# Design review: a two-helix minibinder on the DUF1064 domain-containing protein

What stands out on this target is an arginine at the end of a helix, with a glycine beside it and leucines close by. A binder here has to answer a positive charge and cover a greasy patch at the same time. The target is a DUF1064 domain-containing protein from Eubacteriales, and the binder is a 63-residue minibinder. Structures and outcomes alike are computed by a model; no assay has measured any of them.

Target sequence: MVHMSAKEYREMQGSPKKKKGSKHHNRFVYIYEDGFVAEVKDLTGHGAVVRKYDSKKEYARHKELELLERGGVISDLKWQVPMLINEGFVDGEGKKVRPIYYNADFTYTQDGKEVVEDVKGIDRVTGRPRTTEAFQLKWKLLRGRYPDKIFRIF

Starting binder sequence: QDKELLYEIVRIIVKYQAKLEEKAGKDGKNKEEYQEMLQGAEKQFISFIKKFAAAEREEEEQQ

Predicted complex (target, then binder):
């Protein structure tokens, strides 16, 4: 799936690692206009970047879901779906408060139900999804607002 | 459950496709051959997934 990893790019350049990517950061995956897939931005000869995934896990999951959709197991697959958590309003001081959205990684229909799925890295010590407090709060609010949907952390 | 097995199979398929794509990208001499293998494999994988899903639905309906 990845035609050029960040490691391979650094080896081609002959450069020592740069301070950038920590081994604990998710590496972005870029899809170029010609379909080339790389973990680096600004490659020449492939056109512009047309898609950016937050991690290899998210990219791989998208490919898995596409196979499932083509195989008829799921339908109506969407990627990077904004979902409203709270409407905008004017507060007691007359200040405008913008609406709050959560960008779900994927939504799809399975067995007649809409599924909302988010991809998270795994904490190696606990074996559980690596999540922030902000995510946990938004996830609870989202589940409360859409009680008829199925919510999965992959 | 049976759906979990299907998901594991799909994960393996995606890993297999990734290895073929890596070889196609690095072996310019045989690039077209690897791309034909990728297309053929994908068609077979989708056909398998459809058959698996159909068989699972029939089993559930007979419960």
């Amino acid at each position: 799936m990845v035609h050029m990893s960040a490691k391979e790019y650094r080896e081609m350049q002959g450069s020592p690692k740069k301070k950038k990517g920590s081994k604990h950061h998710n590496r972005f995956v870029y899809i170029y206009e010609d379909g080339f897939v790389a973990e680096v931005k600004d490659l020449t000869g492939h056109g512009a970047v047309v898609r950016k995934y937050d991690s290899k896990k998210e990219y791989a999951r998208h490919k898995e879901l596409e196979l499932l959709e083509r195989g008829g197991v799921i339908s109506d697959l969407k990627w990077q779906v904004p979902m409203l958590i709270n409407e905008g309003f004017v507060d007691g001081e007359g200040k405008k408060v913008r609406p709050i959205y959560y960008n779900a990684d994927f939504t799809y229909t399975q067995d007649g139900k809409e599924v909302v799925e988010d991809v998270k890295g795994i904490d190696r010590v606990t074996g559980r999804p690596r999540t922030t407090e902000a995510f946990q709060l938004k996830w609870k609010l989202l589940r409360g607002r859409y009680p008829d949907k199925i919510f999965r952390i992959f | 459950q049976d759906k979990e097995l299907l998901y594991e199979i799909v994960r393996i398929i995606v890993k297999y496709q990734a290895k073929l794509e890596e070889k196609a990208g690095k072996d310019g001499k045989n690039k077209e051959e690897y791309q034909e293998m990728l297309q053929g494999a994908e068609k077979q994988f989708i056909s398998f997934i459809k058959k698996f899903a159909a068989a699972e639905r029939e089993e559930e309906e007979q419960q």

The arginine is the target's R70, next to G71 and near L67 and L68. The same target helix carries K56, Y59, A60, K63 and E64, and strand residues F36, V37 and Q110 and loop residues V73 and D111 complete the site. In the starting design, binder helix 1 runs along most of this surface: K3 forms a salt bridge with D111, Y7 hydrogen-bonds to Q110, V10 lies against E64, L67 and L68, and E21 reaches M1. Helix 2 covers the arginine end, where E42 forms a salt bridge with R70, and I46, I49 and K50 fill in around L67, R70 and G71.

## Helix 2 over L67 and R70

The first mutation is I46V. In the starting design, which serves as the first parent, the binder's I46 sits on helix 2 and touches the target's L67 and R70. The binder carrying I46V is predicted to match the parent in binding the target, so the parent stays. V46 still touches R70 but no longer reaches L67. Valine is the smaller side chain, which probably explains the lost contact, and the model seems to tolerate that loss.

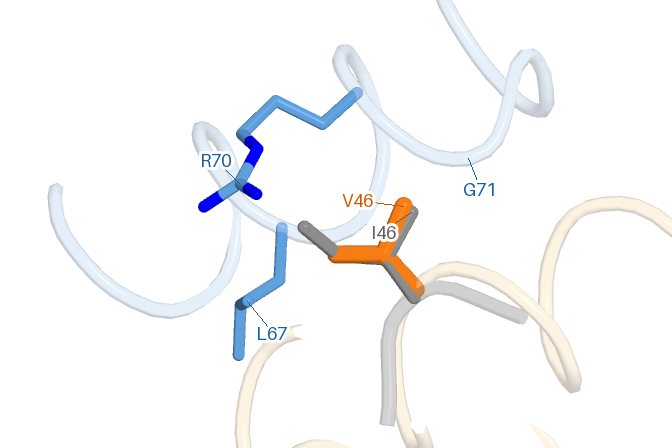
Close-up of I46V, with the old side chain in gray, the new one in orange and the target's L67, R70 and G71 in blue. In every panel, a dashed line is a polar contact in that particular model; a bond that most other predictions lack is treated as absent in the text.

The next mutant pairs E21R on helix 1 with E42I on helix 2. E21 hydrogen-bonds to the backbone of the target's M1, while E42 holds R70 through a salt bridge. Benchmarked against the parent, this double mutant is predicted to rank far lower for binding, and it is not carried forward. The model finds no reliable placement for it, so there are no new contacts to read. Isoleucine has no charge to offer R70, a likely part of the problem, but the two mutations are not separated.

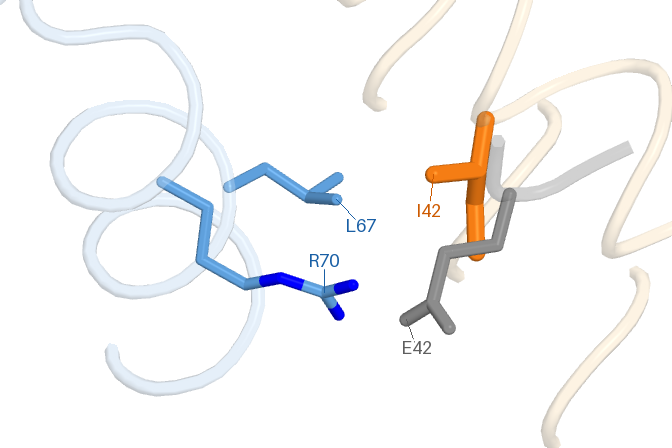
Close-up of E42I, with the variant laid onto the earlier design's pose and the target's L67 and R70 drawn.

I46V returns, now together with G25A. G25 lies toward the end of helix 1 and has no consistent contact with the target; I46 touches L67 and R70 as before. Were the binder to take on both mutations, the predicted result would be an improvement in binding, and this mutant becomes the new parent. A25 still makes no consistent contact and V46 keeps R70, while V14 now meets A60 and E42 also touches L67. Since I46V alone matches the same parent, the gain points to G25A, at least alongside V46. Alanine generally suits a helix better than glycine, which may be the reason.

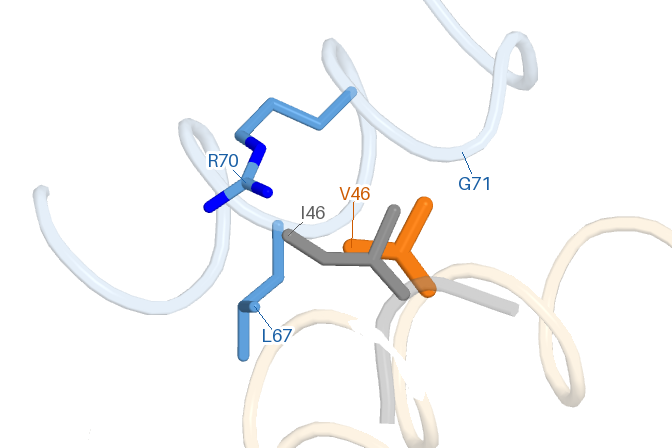
Close-up of I46V in the double mutant with G25A, with the target's L67, R70 and G71 drawn.

## The middle of helix 1

I13V and A18N come as a pair on helix 1. In the parent, I13 makes only marginal contact with the target's L67, and A18 lies against M1. Flag on this pair: a possible no-op for predicted affinity, so the parent is kept. The contacts look busier than that suggests. V13 settles against L67, N18 hydrogen-bonds to K63, and the unchanged E21 now touches V37 and Y59 and hydrogen-bonds to Y59. The contacts alone do not explain why none of this registers as a gain.

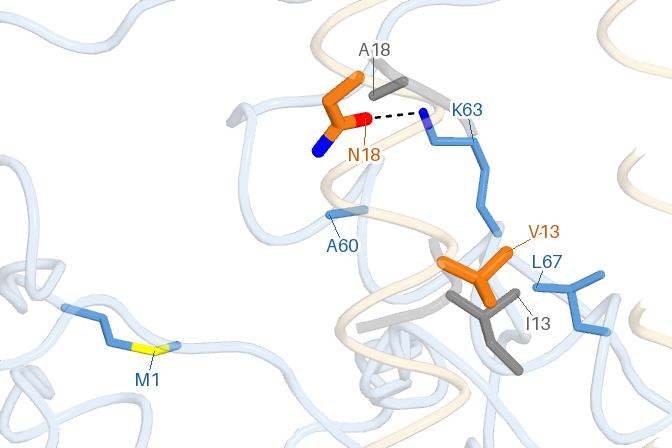
Close-up of I13V and A18N, with the target's M1, A60, K63 and L67 drawn.

V10I is combined with E42V. V10 lies against the target's E64, L67 and L68 from helix 1, and E42 touches L67 and R70 and forms the salt bridge with R70 from helix 2. Taken together, the two mutations appear to disfavor binding strongly in the model's prediction, and the parent stays. Again the model gives no dependable placement to inspect. Valine, like isoleucine, is uncharged and cannot pair with R70, which probably contributes; whether the bulkier I10 also does harm cannot be told from this pair.

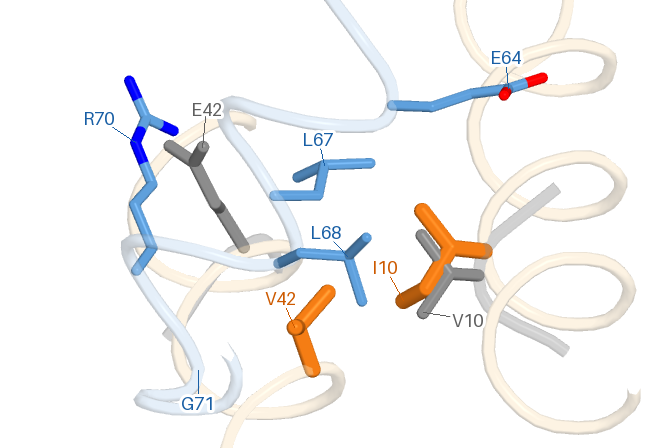
Close-up of V10I and E42V, with the target's E64, L67, L68, R70 and G71 drawn.

A18M is a single mutation at the middle of helix 1, where the parent's small A18 touches only the target's M1. It yields a binder that, compared to the parent, is predicted to grip the target more firmly, and it is carried forward as the new parent. M18 leaves M1 and lies against Y59, A60 and K63. Nearby, E21 gains contact with V37 and a hydrogen bond to Y59, while L6 lets go of V73. The likely reason is size without charge: methionine offers far more nonpolar surface than alanine.

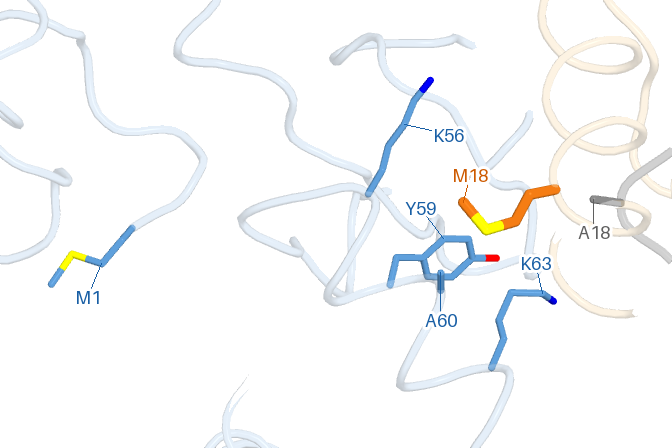
Close-up of A18M, with the target's M1, K56, Y59, A60 and K63 drawn.

## The D111 end and the outer side of helix 2

K3R and F45M act at separate places. K3, near the start of helix 1, forms a salt bridge with the target's D111; F45, on helix 2, has no consistent contact with the target. The binder carrying both is predicted to outperform the parent in binding the target, and it becomes the new parent. R3 keeps the salt bridge with D111, and M45 now touches L67. I49 adds L68, while L6 loses L68 and E22 loses a salt bridge with K56. Nonpolar M45 meeting nonpolar L67 is a plausible source of the gain, but the pair leaves the credit undivided.

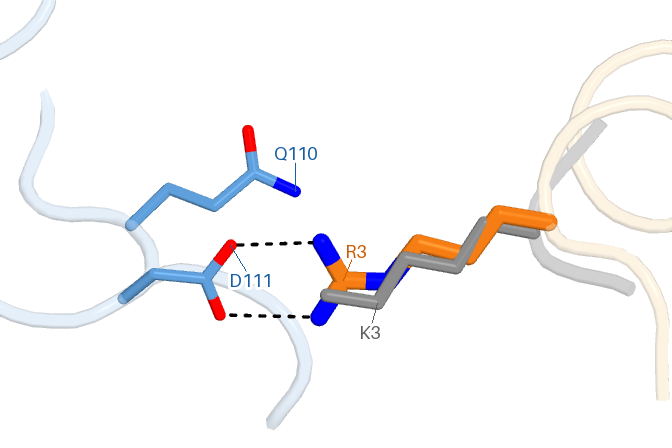
Close-up of K3R, with the target's Q110 and D111 drawn.

Q35M and G40D both fall on helix 2, at binder positions with no consistent target contact in the parent. Benchmarked against the parent, this mutant is predicted to rank equally for binding, and the parent stays. Neither M35 nor D40 gains a consistent contact. With the target out of regular reach, a change of side chain here probably has little to act on.

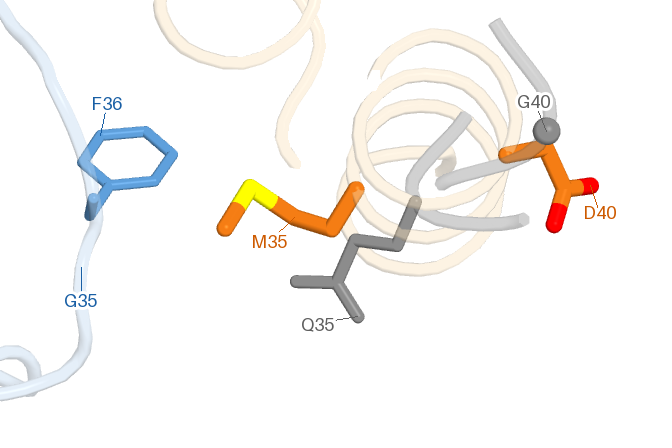
Close-up of Q35M and G40D, with the target's G35 and F36 drawn.

G40D appears again, now with K43E. K43 is another helix 2 residue without consistent contact, as is G40. Were the binder to take on this pair, the predicted result would be no change in binding, so the parent is unchanged. D40 and E43 remain off the target. Even reversing the charge at position 43 leaves the prediction where it was, presumably because no target partner is close.

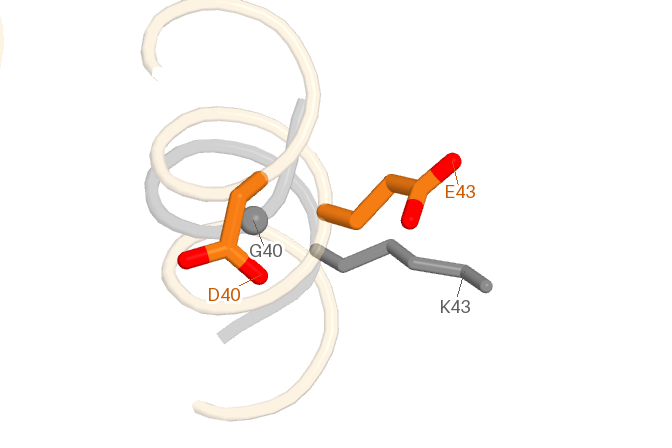
Close-up of G40D and K43E, where no target residue is close enough to be drawn.

Q17M returns to helix 1, where the parent's Q17 touches the target's K63. Flag on Q17M: a possible no-op for predicted affinity, and the parent is retained. M17 gives up K63 for a marginal touch on L67. Around it, E21 loses its contacts with V37 and Y59, A25 moves from F36 to H3, and K26 gains a salt bridge with E8. Gains and losses may simply offset each other.

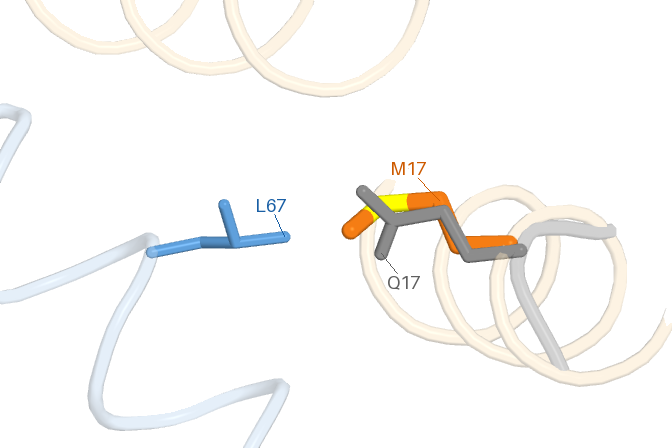
Close-up of Q17M, with the old binder laid onto the new pose and the target's L67 drawn.

R3Y and V46Y place a tyrosine on each helix. R3 forms the salt bridge with the target's D111, and V46 touches R70. Taken together, the two appear to disfavor binding strongly in the model's prediction, and neither is kept. Y3 finds no consistent contact, whereas Y46 both touches and hydrogen-bonds to R70. V10 and I13 gain L67 and E22 regains K56, but E42 loses contact with R70 and I49 loses L68. Tyrosine has no positive charge to pair with D111, one likely cost; the share due to Y46 remains open.

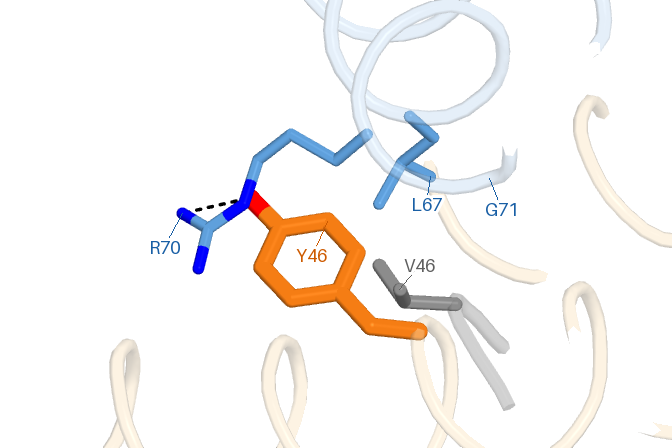
Close-up of V46Y, with the target's L67, R70 and G71 drawn.

## The charged flank around Y59 and K63

E21Q is joined by K50Q. In the parent, E21 touches the target's V37 and Y59, hydrogen-bonds to Y59 and forms a salt bridge with K63; K50, on helix 2, lies against G71. The pair yields a binder that, compared to the parent, is predicted to grip the target less firmly, so the parent holds. Q21 has no consistent contact left. Q50 keeps G71 and adds a hydrogen bond to the backbone of R70. E22 and E42 pick up K56 and L67 respectively, but Q17 and M18 both lose K63. Glutamine is neutral and cannot replace the salt bridge to K63, which likely matters, though K50Q is not ruled out.

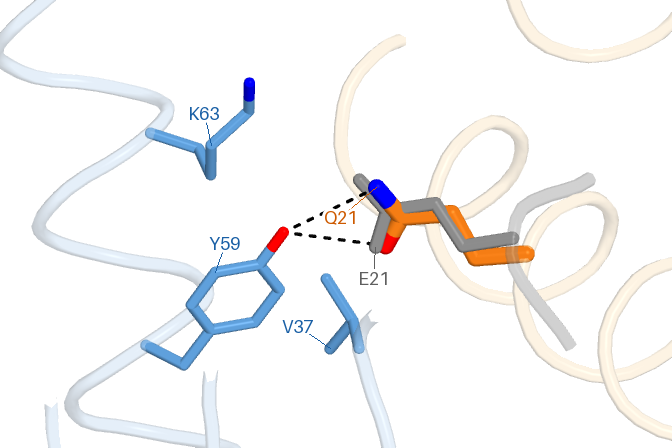
Close-up of E21Q, with the target's V37, Y59 and K63 drawn.

R11Q is a single mutation on helix 1, where R11 lies against the target's E64. The binder carrying it is predicted to match the parent in binding the target, and the parent stays. Q11 still touches E64, and E22 regains its salt bridge with K56. The preserved contact probably explains why giving up the arginine's charge costs so little.

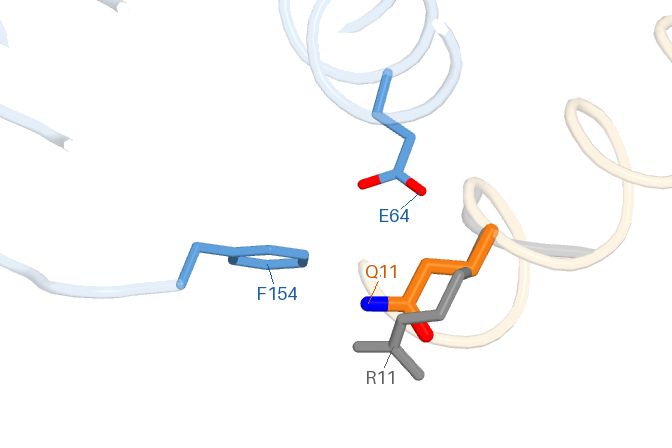
Close-up of R11Q, with the target's E64 and F154 drawn.

Q17N and E21Y change two helix 1 residues that both meet the target's K63: Q17 by contact, and E21 by a salt bridge, alongside its contacts with V37 and Y59 and hydrogen bond to Y59. Benchmarked against the parent, this mutant is predicted to rank far lower for binding, and it is set aside. N17 makes no consistent contact, and Y21 keeps only V37. M18 loses K63 and E42 loses contact with R70, despite new contacts from V10 and E42 to L67 and from E22 to K56. Tyrosine lacks the negative charge that K63 favors, a probable factor, but the pair is not resolved.

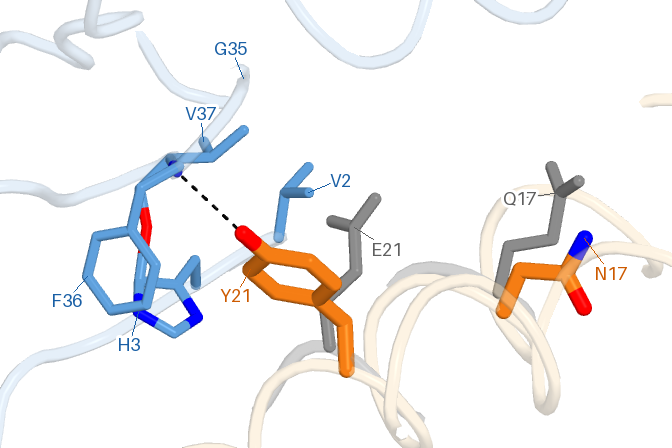
Close-up of Q17N and E21Y, with the old binder laid onto the new pose and the target's V2, H3, G35, F36 and V37 drawn.

E22I tests the neighboring residue alone. The parent's E22 has no consistent contact with the target. Were the binder to take on E22I, the predicted result would be a loss of binding, so E22 remains. I22 does find a contact, against the target's E39. Meanwhile Q17 and M18 lose K63, and E42 forms a salt bridge with K63 and touches L67 but loses contact with R70. A nonpolar side chain against a charged glutamate is a poor match, which may be part of the reason.

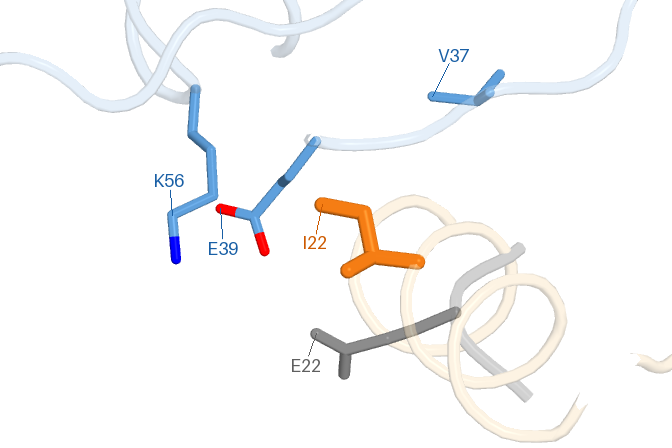
Close-up of E22I, with the target's V37, E39 and K56 drawn.

R11T comes with M18R on helix 1. R11 touches the target's E64, and M18 covers K56, Y59, A60 and K63. Flag on this pair: a possible loss of predicted affinity, and the parent is kept. T11 hydrogen-bonds to E64, but R18 holds only Y59, and E21 loses V37. The arginine brings a positive charge toward the lysines K56 and K63, a likely penalty, although R11T is never tried alone.

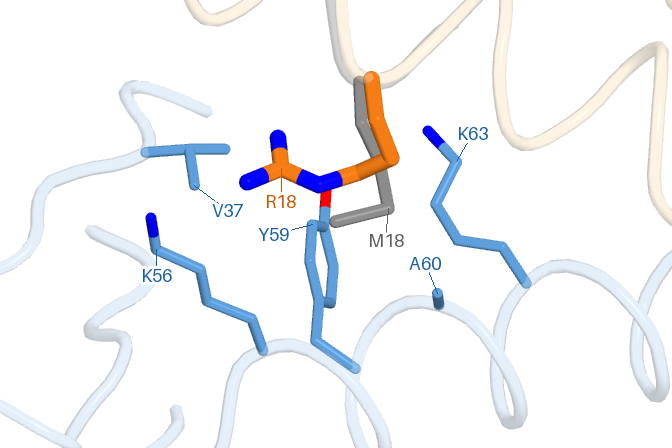
Close-up of M18R, with the target's V37, K56, Y59, A60 and K63 drawn.

V10I and M45R change one nonpolar residue on each helix. V10 touches the target's E64, and M45 touches L67. Taken together, they appear to disfavor binding strongly in the model's prediction, and the parent stands. The model offers no trustworthy placement for the mutant. A charged arginine suits the nonpolar L67 poorly, which may contribute, but V10I is present too.

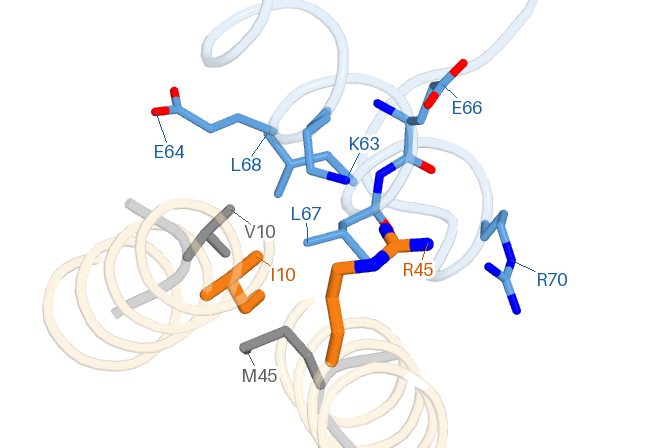
Close-up of V10I and M45R, with the variant laid onto the earlier design's pose and the target's K63, E64, E66, L67, L68 and R70 drawn.

The overall best is therefore the K3R and F45M mutant, which also carries G25A, I46V and A18M. It is predicted to bind far better than the starting design.

Final binder sequence: QDRELLYEIVRIIVKYQMKLEEKAAKDGKNKEEYQEMLQGAEKQMVSFIKKFAAAEREEEEQQ

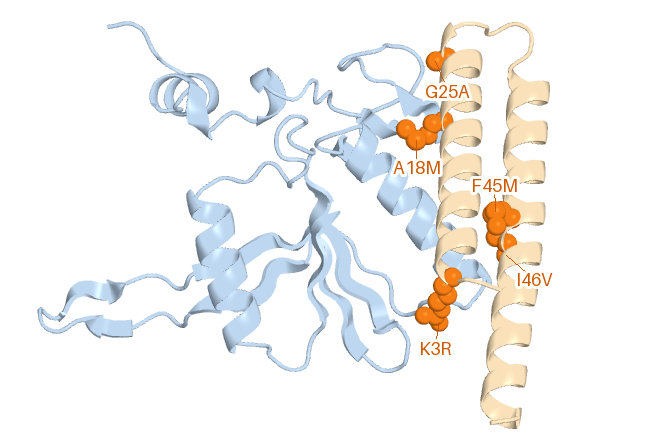
The whole final complex, with the target in pale blue, the binder in pale orange and the side chains that differ from the start as orange spheres.

## What this target wants from a binder

The predictions favor negative charge at two binder positions. E42 answers R70, and both nonpolar replacements fall far behind, each alongside another mutation. E21 answers K63 and Y59; arginine, glutamine and tyrosine there all rank lower, again always in pairs. E22 also seems worth keeping, since isoleucine loses on its own.

At position 18, the best choice is a long, uncharged, nonpolar side chain that covers Y59, A60 and K63. Methionine beats alanine as a single change, asparagine brings no gain in a pair, and arginine sits in a losing pair. Position 45 appears to want the same character over L67: methionine is part of a gain, arginine part of a steep loss. At position 46, valine serves as well as isoleucine, while tyrosine appears only in a poor pair.

Position 3 wants a positive charge for D111, and lysine and arginine both supply it. V10 is best left alone until V10I is tested by itself, because both mutants carrying it fail badly. Position 11 tolerates glutamine, and position 17 tolerates methionine. Positions 35, 40 and 43 sit away from the target, and the changes tried there move nothing. Above all, the predictions advise against removing the acids that face R70 and K63, or placing positive charge near K56 and K63.